# Fitting an antibody to a dioxygenase beta subunit

The binder covers a helix near the target's N-terminus, where leucines and histidines lie between charged residues, along with a neighbouring patch of strands and loops. The target is the beta subunit of an aromatic-ring-hydroxylating dioxygenase from Pseudomonadota. The binder is an antibody Fv, with its heavy and light chains each numbered sequentially.

Target: MQMIDQDLHSLLLHHAVDRFNAAYAATLDDRRFNEWPECFVEDARYKVQARENFDRGLPLALLALESQGMLRDRIYGTSQTIYHGPYYTRHVVSPARITHAGEGTADDPIRAEANYAVFRTKPGSVSEVYQVGRYIDAFVNTDNGLKLQSRTCVYDSEMVLNSLIYPV

Starting design: VH: QITLKESGPTLVKPTQTLTLTCTFSGFSPVPFKILDSWIRQPPGKALEWLASISQFGNETYNPSLKSRLTVTKDTSKNQVVLTMTNMDPVDTATYYCARAVLNMLLYWGQGTLVTVSS VL: DIQMTQSPSSLSTSVGDRVTITCRASQDIRDYVAWYQQKPGKAPKLLIYDASYLHSGVASRFSGSGSGTDFTFTISSLQPEDVATYFCQQTYTDVFTFGQGTKLEIK

The two are predicted to dock like this:
Amino acid sequence: MQMIDQDLHSLLLHHAVDRFNAAYAATLDDRRFNEWPECFVEDARYKVQARENFDRGLPLALLALESQGMLRDRIYGTSQTIYHGPYYTRHVVSPARITHAGEGTADDPIRAEANYAVFRTKPGSVSEVYQVGRYIDAFVNTDNGLKLQSRTCVYDSEMVLNSLIYPV
Amino acid sequence: QITLKESGPTLVKPTQTLTLTCTFSGFSPVPFKILDSWIRQPPGKALEWLASISQFGNETYNPSLKSRLTVTKDTSKNQVVLTMTNMDPVDTATYYCARAVLNMLLYWGQGTLVTVSS
Amino acid sequence: DIQMTQSPSSLSTSVGDRVTITCRASQDIRDYVAWYQQKPGKAPKLLIYDASYLHSGVASRFSGSGSGTDFTFTISSLQPEDVATYFCQQTYTDVFTFGQGTKLEIK
Repeated sequence: MQMIDQDLHSLLLHHAVDRFNAAYAATLDDRRFNEWPECFVEDARYKVQARENFDRGLPLALLALESQGMLRDRIYGTSQTIYHGPYYTRHVVSPARITHAGEGTADDPIRAEANYAVFRTKPGSVSEVYQVGRYIDAFVNTDNGLKLQSRTCVYDSEMVLNSLIYPV
Repeated sequence: QITLKESGPTLVKPTQTLTLTCTFSGFSPVPFKILDSWIRQPPGKALEWLASISQFGNETYNPSLKSRLTVTKDTSKNQVVLTMTNMDPVDTATYYCARAVLNMLLYWGQGTLVTVSS
Repeated sequence: DIQMTQSPSSLSTSVGDRVTITCRASQDIRDYVAWYQQKPGKAPKLLIYDASYLHSGVASRFSGSGSGTDFTFTISSLQPEDVATYFCQQTYTDVFTFGQGTKLEIK
């Protein structure tokens, strides 16, 4: 039935985005950092930006990467540091909110949002908040599955941590 | 109404080439990976996937049958065509077209029985 | 190719009984398994996807579980209309492979 098929497509779209976010989080939390750039298309954009700057439309960001190649360069440097560091990370990501059910093409991406919390744990210490915010995403379909055209991580804290070592 | 309909010959002689057409009707664009697929089922036996073509035109084939199979897509007619060469009586089966959404076979045609005999 | 080994090949049981069918994948496929029902002379119908998610409009007596290589399909209380062949499919790769099927009959 046509109505049932539309409901199914909506359910499947939320399911697909939620599974993407779970796999993305596992990739980072399991330290499979060489797989992280593969979550993105070649000309993708990744940005980590304070809420105040985002809300004002200001260009200042804690981190801005404007291609898959820049993601690879960033993660290469990070993996050399993180494998020697004693920290663990844990993402907790909310169910996605589909804000635009586009066709999943570059010109009409699927747009979605989700809340995230990333915790950091040094061995022998209690877990602490590393960053809390929301993802603002554009997705495209590829033969290799759903991939990010862009991910903007808008975090809520105005306090700047000593460094942003771990991708969020 | 969403439908998939297989069409083509129901009787083929050994060594001939089988050509089957699947016509898609009532589908809207969807924000998913789509594989338009051909699957066969010999009477009383298991399903066997043959070939698929993605919405991006990428073709995939069952490795054991790859040399005999070609799948093509005619977007102007909403059709996907399977060609299978050198038919043999063991290829007698019901041939289904189906649309996979995220690799799940959500939509199936009613199937067409193709008999291969002299 | 990822092989799917399904058992049993046939099953005869009574209305109201619990039915269990298993599939084993030749490699780790996470939870990428679908289950189908096929009635005689008809095309298959999707029941379960991603190992445990019930497809829209499917009765709640059907369920699935498992991850990795071992997967289970269950009918909690068999009904007369459930007479069919059931089979699994791995959805992990674009090279689709199916279990051999389980023919379910009522005594």

All structures are modelled, and every verdict on binding is computed from them rather than measured. Each variant is made from the incumbent, the best design so far, and compared with it.

## 1. Heavy L102I and light Y53N

Does this variant bind more tightly than the starting design? No, it is predicted to bind less tightly.

Heavy Leu102 in CDR-H3 only grazes target Leu12 and Ala16, while light Tyr53 in CDR-L2 rests against target His15. Losing that ring may be the greater cost, but the swaps come together and neither new side chain is reliably placed. The start remains the incumbent.

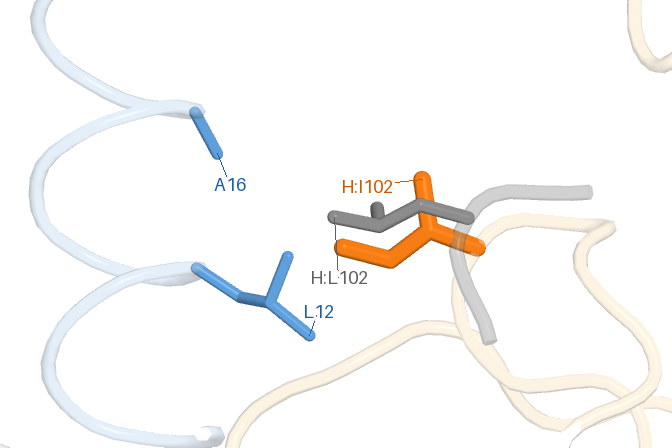
Heavy L102I near target Leu12 and Ala16, with the old side chain gray, the new one orange and target residues blue. In every panel, a dashed line is a polar contact in that particular model; the text goes by what most predictions agree on, which may be fewer bonds.

## 2. Heavy N58S

Is there any binding penalty from heavy N58S? The prediction shows essentially none, and no bonus either.

Heavy Asn58 in CDR-H2 lies against target Asp143, which the shorter serine scarcely reaches. This suggests that the asparagine's contact contributes little. The swap is not kept.

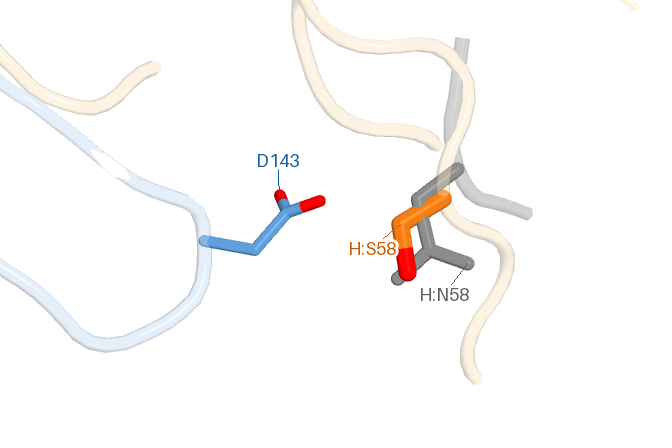
Heavy N58S beside target Asp143.

## 3. Heavy L106I and light D50N

Should we worry about what these swaps do to binding? Yes, it is predicted to worsen.

Light Asp50 in CDR-L2 hydrogen-bonds to target His15 and forms a salt bridge with target Arg19, packing against both. Heavy Leu106 merely brushes target Leu8 and Leu12. The new contacts are uncertain, but neutral asparagine cannot keep a salt bridge, a plausible cause of the decline. Both swaps are dropped.

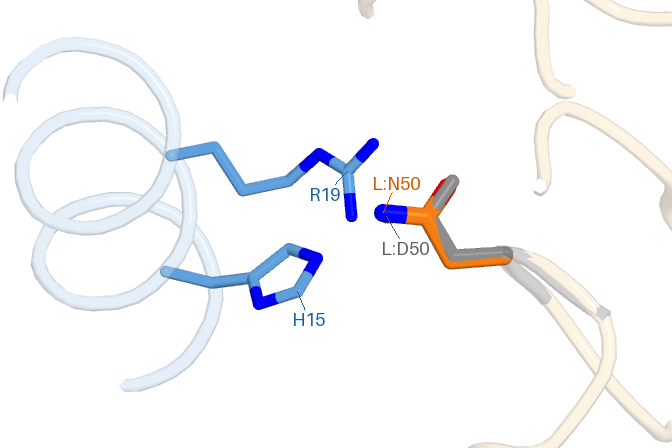
Light D50N with target His15 and Arg19, the variant laid onto the earlier design's pose.

## 4. Heavy Y107H and light Y53F

If this variant were made, would it lose grip on the target? Yes, its grip is expected to loosen.

Heavy Tyr107 in CDR-H3 hydrogen-bonds to target His9, and the shorter histidine may not span that gap. Phenylalanine at light 53 retains the ring that meets target His15 but lacks the hydroxyl. With no dependable pose, either loss could matter. The incumbent stays.

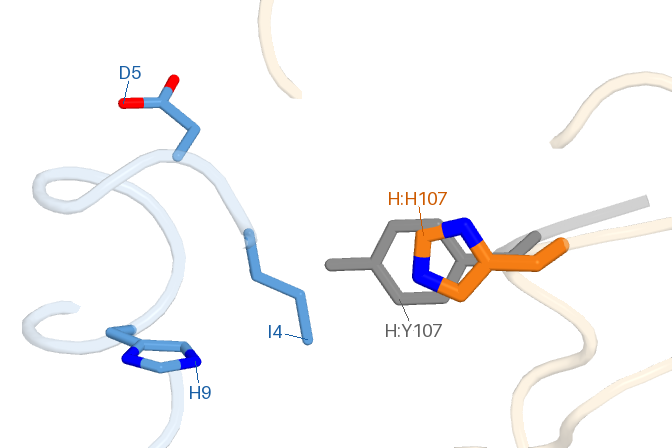
Heavy Y107H near target Ile4, Asp5 and His9.

## 5. Heavy Y107T and light Y32W

Does this pair give tighter binding than the incumbent's? No, the computed binding is weaker.

Threonine has a hydroxyl, but probably lacks the reach to replace heavy Tyr107's bond to target His9. Light Tyr32 in CDR-L1 leans on target Arg19, where tryptophan could suit the charge yet be too bulky. The model leaves both placements unresolved, and neither swap is kept.

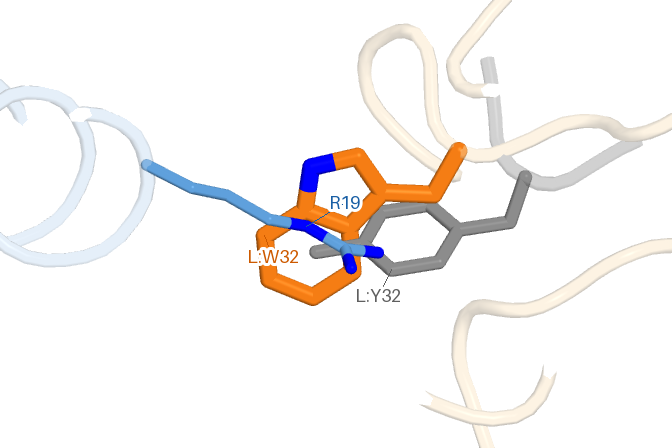
Light Y32W beside target Arg19.

## 6. Heavy S54N and light Y32H

Do these swaps carry a binding penalty? Yes, a penalty is predicted.

Heavy Ser54 in CDR-H2 hydrogen-bonds to target Asp143, and a longer asparagine may upset that geometry. Histidine at light 32 offers target Arg19 a smaller ring than tyrosine does. Both explanations are tentative because the new pose is uncertain. The incumbent holds.

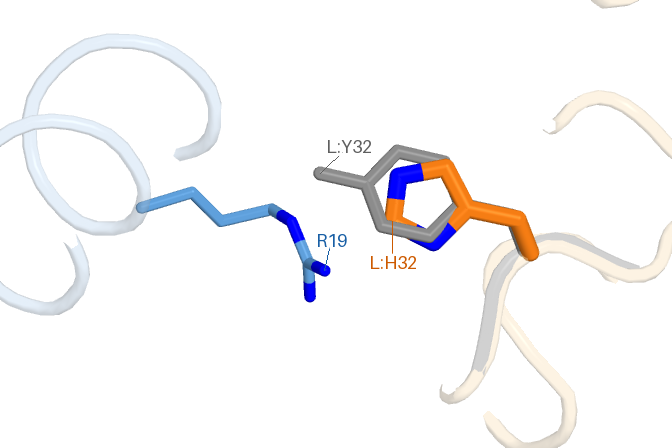
Light Y32H with target Arg19, the variant superimposed on the earlier design's pose.

## 7. Heavy F32M/F56W

Is heavy F32M/F56W cause for concern? Yes, binding is expected to suffer.

Heavy Phe32 in CDR-H1 nestles against target His9, Leu12 and Leu13, while heavy Phe56 in CDR-H2 covers target Asn141 and Thr142. Both replacements remain hydrophobic, so the trouble may be shape, though neither can be positioned with confidence. Both are set aside.

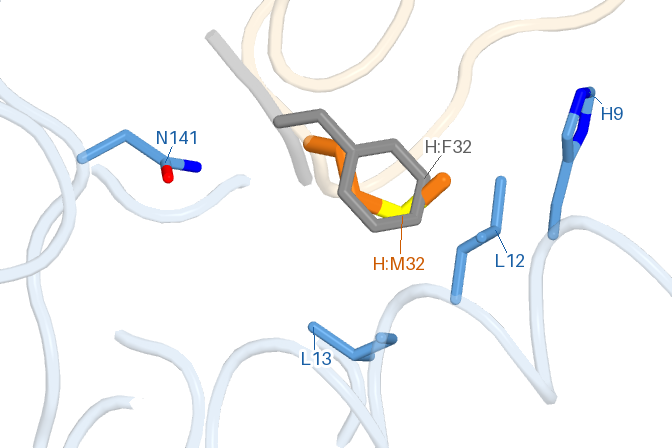
Heavy F32M among target His9, Leu12, Leu13 and Asn141.

## 8. Heavy Y107W and light Y49N

Would the binder lose grip with these swaps? Yes, its modelled hold slackens.

Tryptophan lacks the hydroxyl that heavy Tyr107 offers target His9. Light Tyr49, a framework residue, lies across target Leu12 and His15, and a small, polar asparagine would probably cover them poorly. No trustworthy pose shows which matters more, and the incumbent is unchanged.

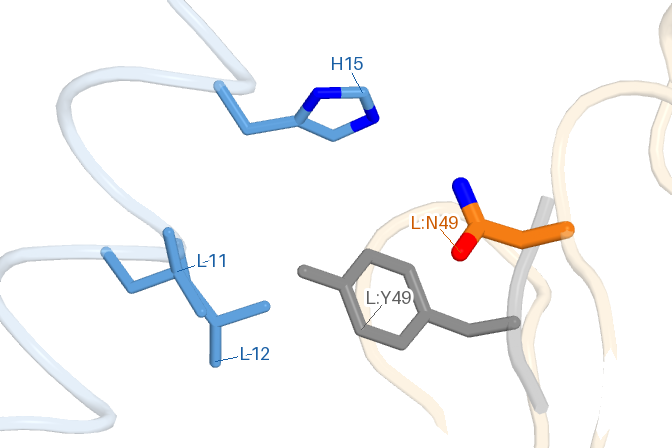
Light Y49N near target Leu11, Leu12 and His15.

## 9. Heavy F32W

Does heavy F32W bind more tightly than the incumbent? No, less tightly, according to the prediction.

Here a single swap is responsible. The indole's placement is uncertain, but a reasonable inference is that it is too large for the space heavy Phe32 occupies against target His9, Leu12 and Leu13. The swap is discarded.

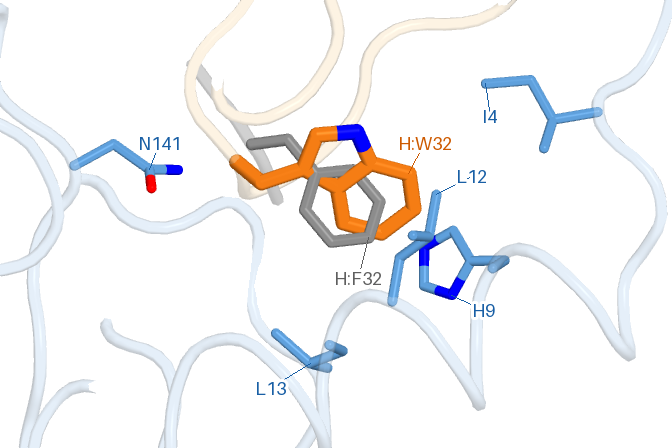
Heavy F32W among target Ile4, His9, Leu12, Leu13 and Asn141.

## 10. Light Y49L/D94H

Is there any cost to binding from light Y49L/D94H? Yes, the model predicts one.

Leucine keeps light 49 hydrophobic but gives up the flat ring that meets target Leu12 and His15. Light Asp94 in CDR-L3 just reaches target Asp143, so replacing it might ease repulsion, yet any such benefit fails to rescue the pair. The new contacts are unresolved, and the start is still the incumbent.

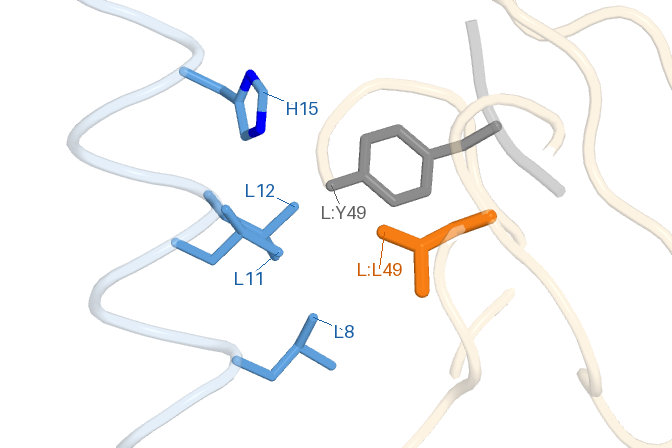
Light Y49L near target Leu8, Leu11, Leu12 and His15.

## 11. Heavy N58R

Should we worry about what heavy N58R does to binding? No, it is predicted to enhance binding greatly.

Like the asparagine before it, heavy Arg58 packs against target Asp143, so contacts alone do not explain the gain. A positive charge near that carboxylate plausibly helps, which also fits the lack of effect from neutral serine, although no salt bridge is modelled. This variant becomes the incumbent.

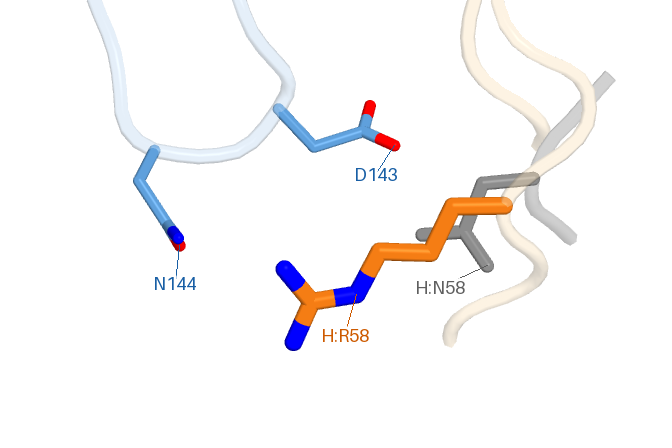
Heavy N58R beside target Asp143 and Asn144.

## 12. Light R30M/Y49Q

If light R30M/Y49Q were made, would it lose grip? Yes, its predicted grip loosens sharply.

Light Arg30 in CDR-L1 sits near target Arg19, so methionine should remove a repulsion. However, light Tyr49 contacts target Leu12 in the incumbent, and glutamine is a poor partner for leucine. Neither replacement is reliably placed. Every variant lacking this tyrosine fares worse, which suggests it matters, though it is never changed alone. Neither swap is kept.

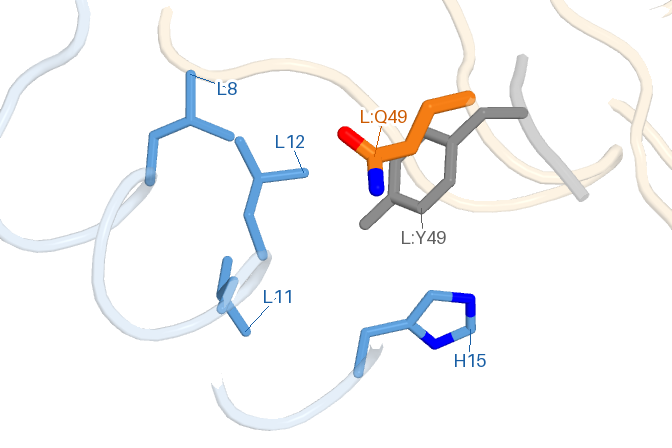
Light Y49Q near target Leu8, Leu11, Leu12 and His15.

## 13. Heavy P29G and light S56Y

Does this variant bind more tightly than the incumbent? Yes, it is predicted to bind far more tightly.

Light Ser56 in CDR-L2 only skims target Ile4, whereas tyrosine settles against target Leu11, plausibly burying more hydrophobic surface. Heavy 29 grazes target Glu103 as either proline or glycine, though glycine may let CDR-H1 relax. Elsewhere, heavy Pro31 loses its packing with target Glu103, as does heavy Met104 with target Leu12. The credit cannot be divided, and both swaps join heavy Arg58 in the incumbent.

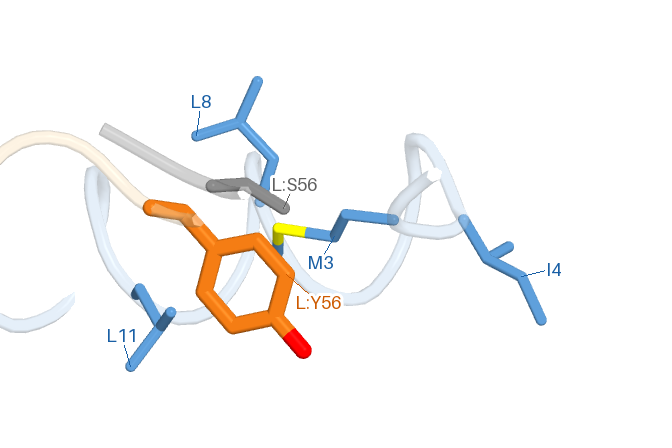
Light S56Y near target Met3, Ile4, Leu8 and Leu11.

## 14. Heavy F32L/V101I

Is there any binding penalty from heavy F32L/V101I? None; the prediction is a bonus.

Heavy Leu32 keeps phenylalanine's contacts with target Leu12 and Leu13, trades target His9 for Leu146, and makes a backbone hydrogen bond to target Asn141. In CDR-H3, heavy Ile101 takes up target His9, where valine only brushed target Leu12. The swaps may therefore complement each other, though neither is tested alone.

Nearby, heavy Lys33 gains a backbone bond to target Asn141 and packing with Asp143. Heavy Pro31 loses its backbone bond to target Asn141 but regains Glu103, and light Tyr49 leaves target Leu12. Both swaps are kept.

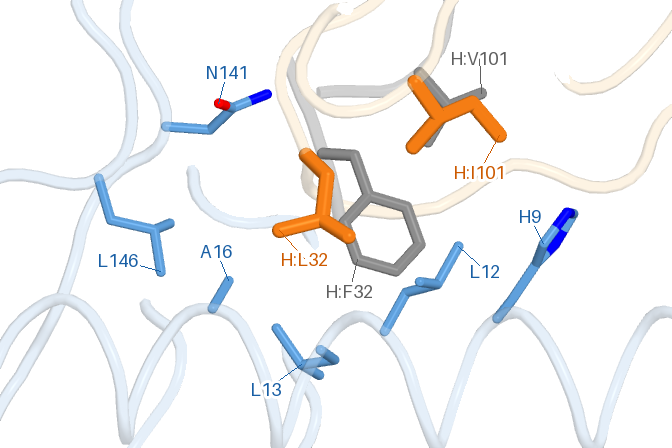
Heavy F32L/V101I among target His9, Leu12, Leu13, Ala16, Asn141 and Leu146.

## What this target wants

The best design carries heavy P29G/F32L/N58R/V101I and light S56Y. Its interface is confidently modelled, and its predicted binding is far better than the start's.

Final design: VH: QITLKESGPTLVKPTQTLTLTCTFSGFSGVPLKILDSWIRQPPGKALEWLASISQFGRETYNPSLKSRLTVTKDTSKNQVVLTMTNMDPVDTATYYCARAILNMLLYWGQGTLVTVSS VL: DIQMTQSPSSLSTSVGDRVTITCRASQDIRDYVAWYQQKPGKAPKLLIYDASYLHYGVASRFSGSGSGTDFTFTISSLQPEDVATYFCQQTYTDVFTFGQGTKLEIK

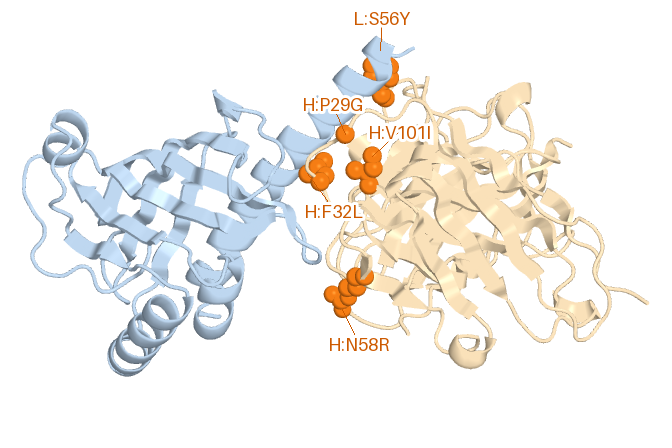
The final complex, with the target pale blue, the binder pale orange and side chains that differ from the start as orange spheres.

Around target Asn141 to Asp143, the predictions favor arginine at heavy 58, the only gain traced to a single swap. It is accompanied by a small hydrogen-bonding serine at heavy 54, phenylalanine at heavy 56, and backbone bonds from heavy 32 and 33.

Along the helix, they favor moderately sized hydrophobic side chains: heavy Pro31 and Leu32 on target Leu13, heavy Ile101 on target His9, and heavy Leu102 on target Ala16. Tyrosine suits heavy 107, where it bonds to target Asp5 and His9, and light 56, where it finally rests on target Ile4. Farther along, target His15 takes the rings of light Tyr49 and Tyr53, and target Arg19 pairs with the acids light Asp31 and Asp50.

The predictions argue most directly against tryptophan at heavy 32. On the less certain evidence of paired swaps, they also discourage neutralizing light Asp50 or replacing the tyrosines at heavy 107 and light 32, 49 and 53.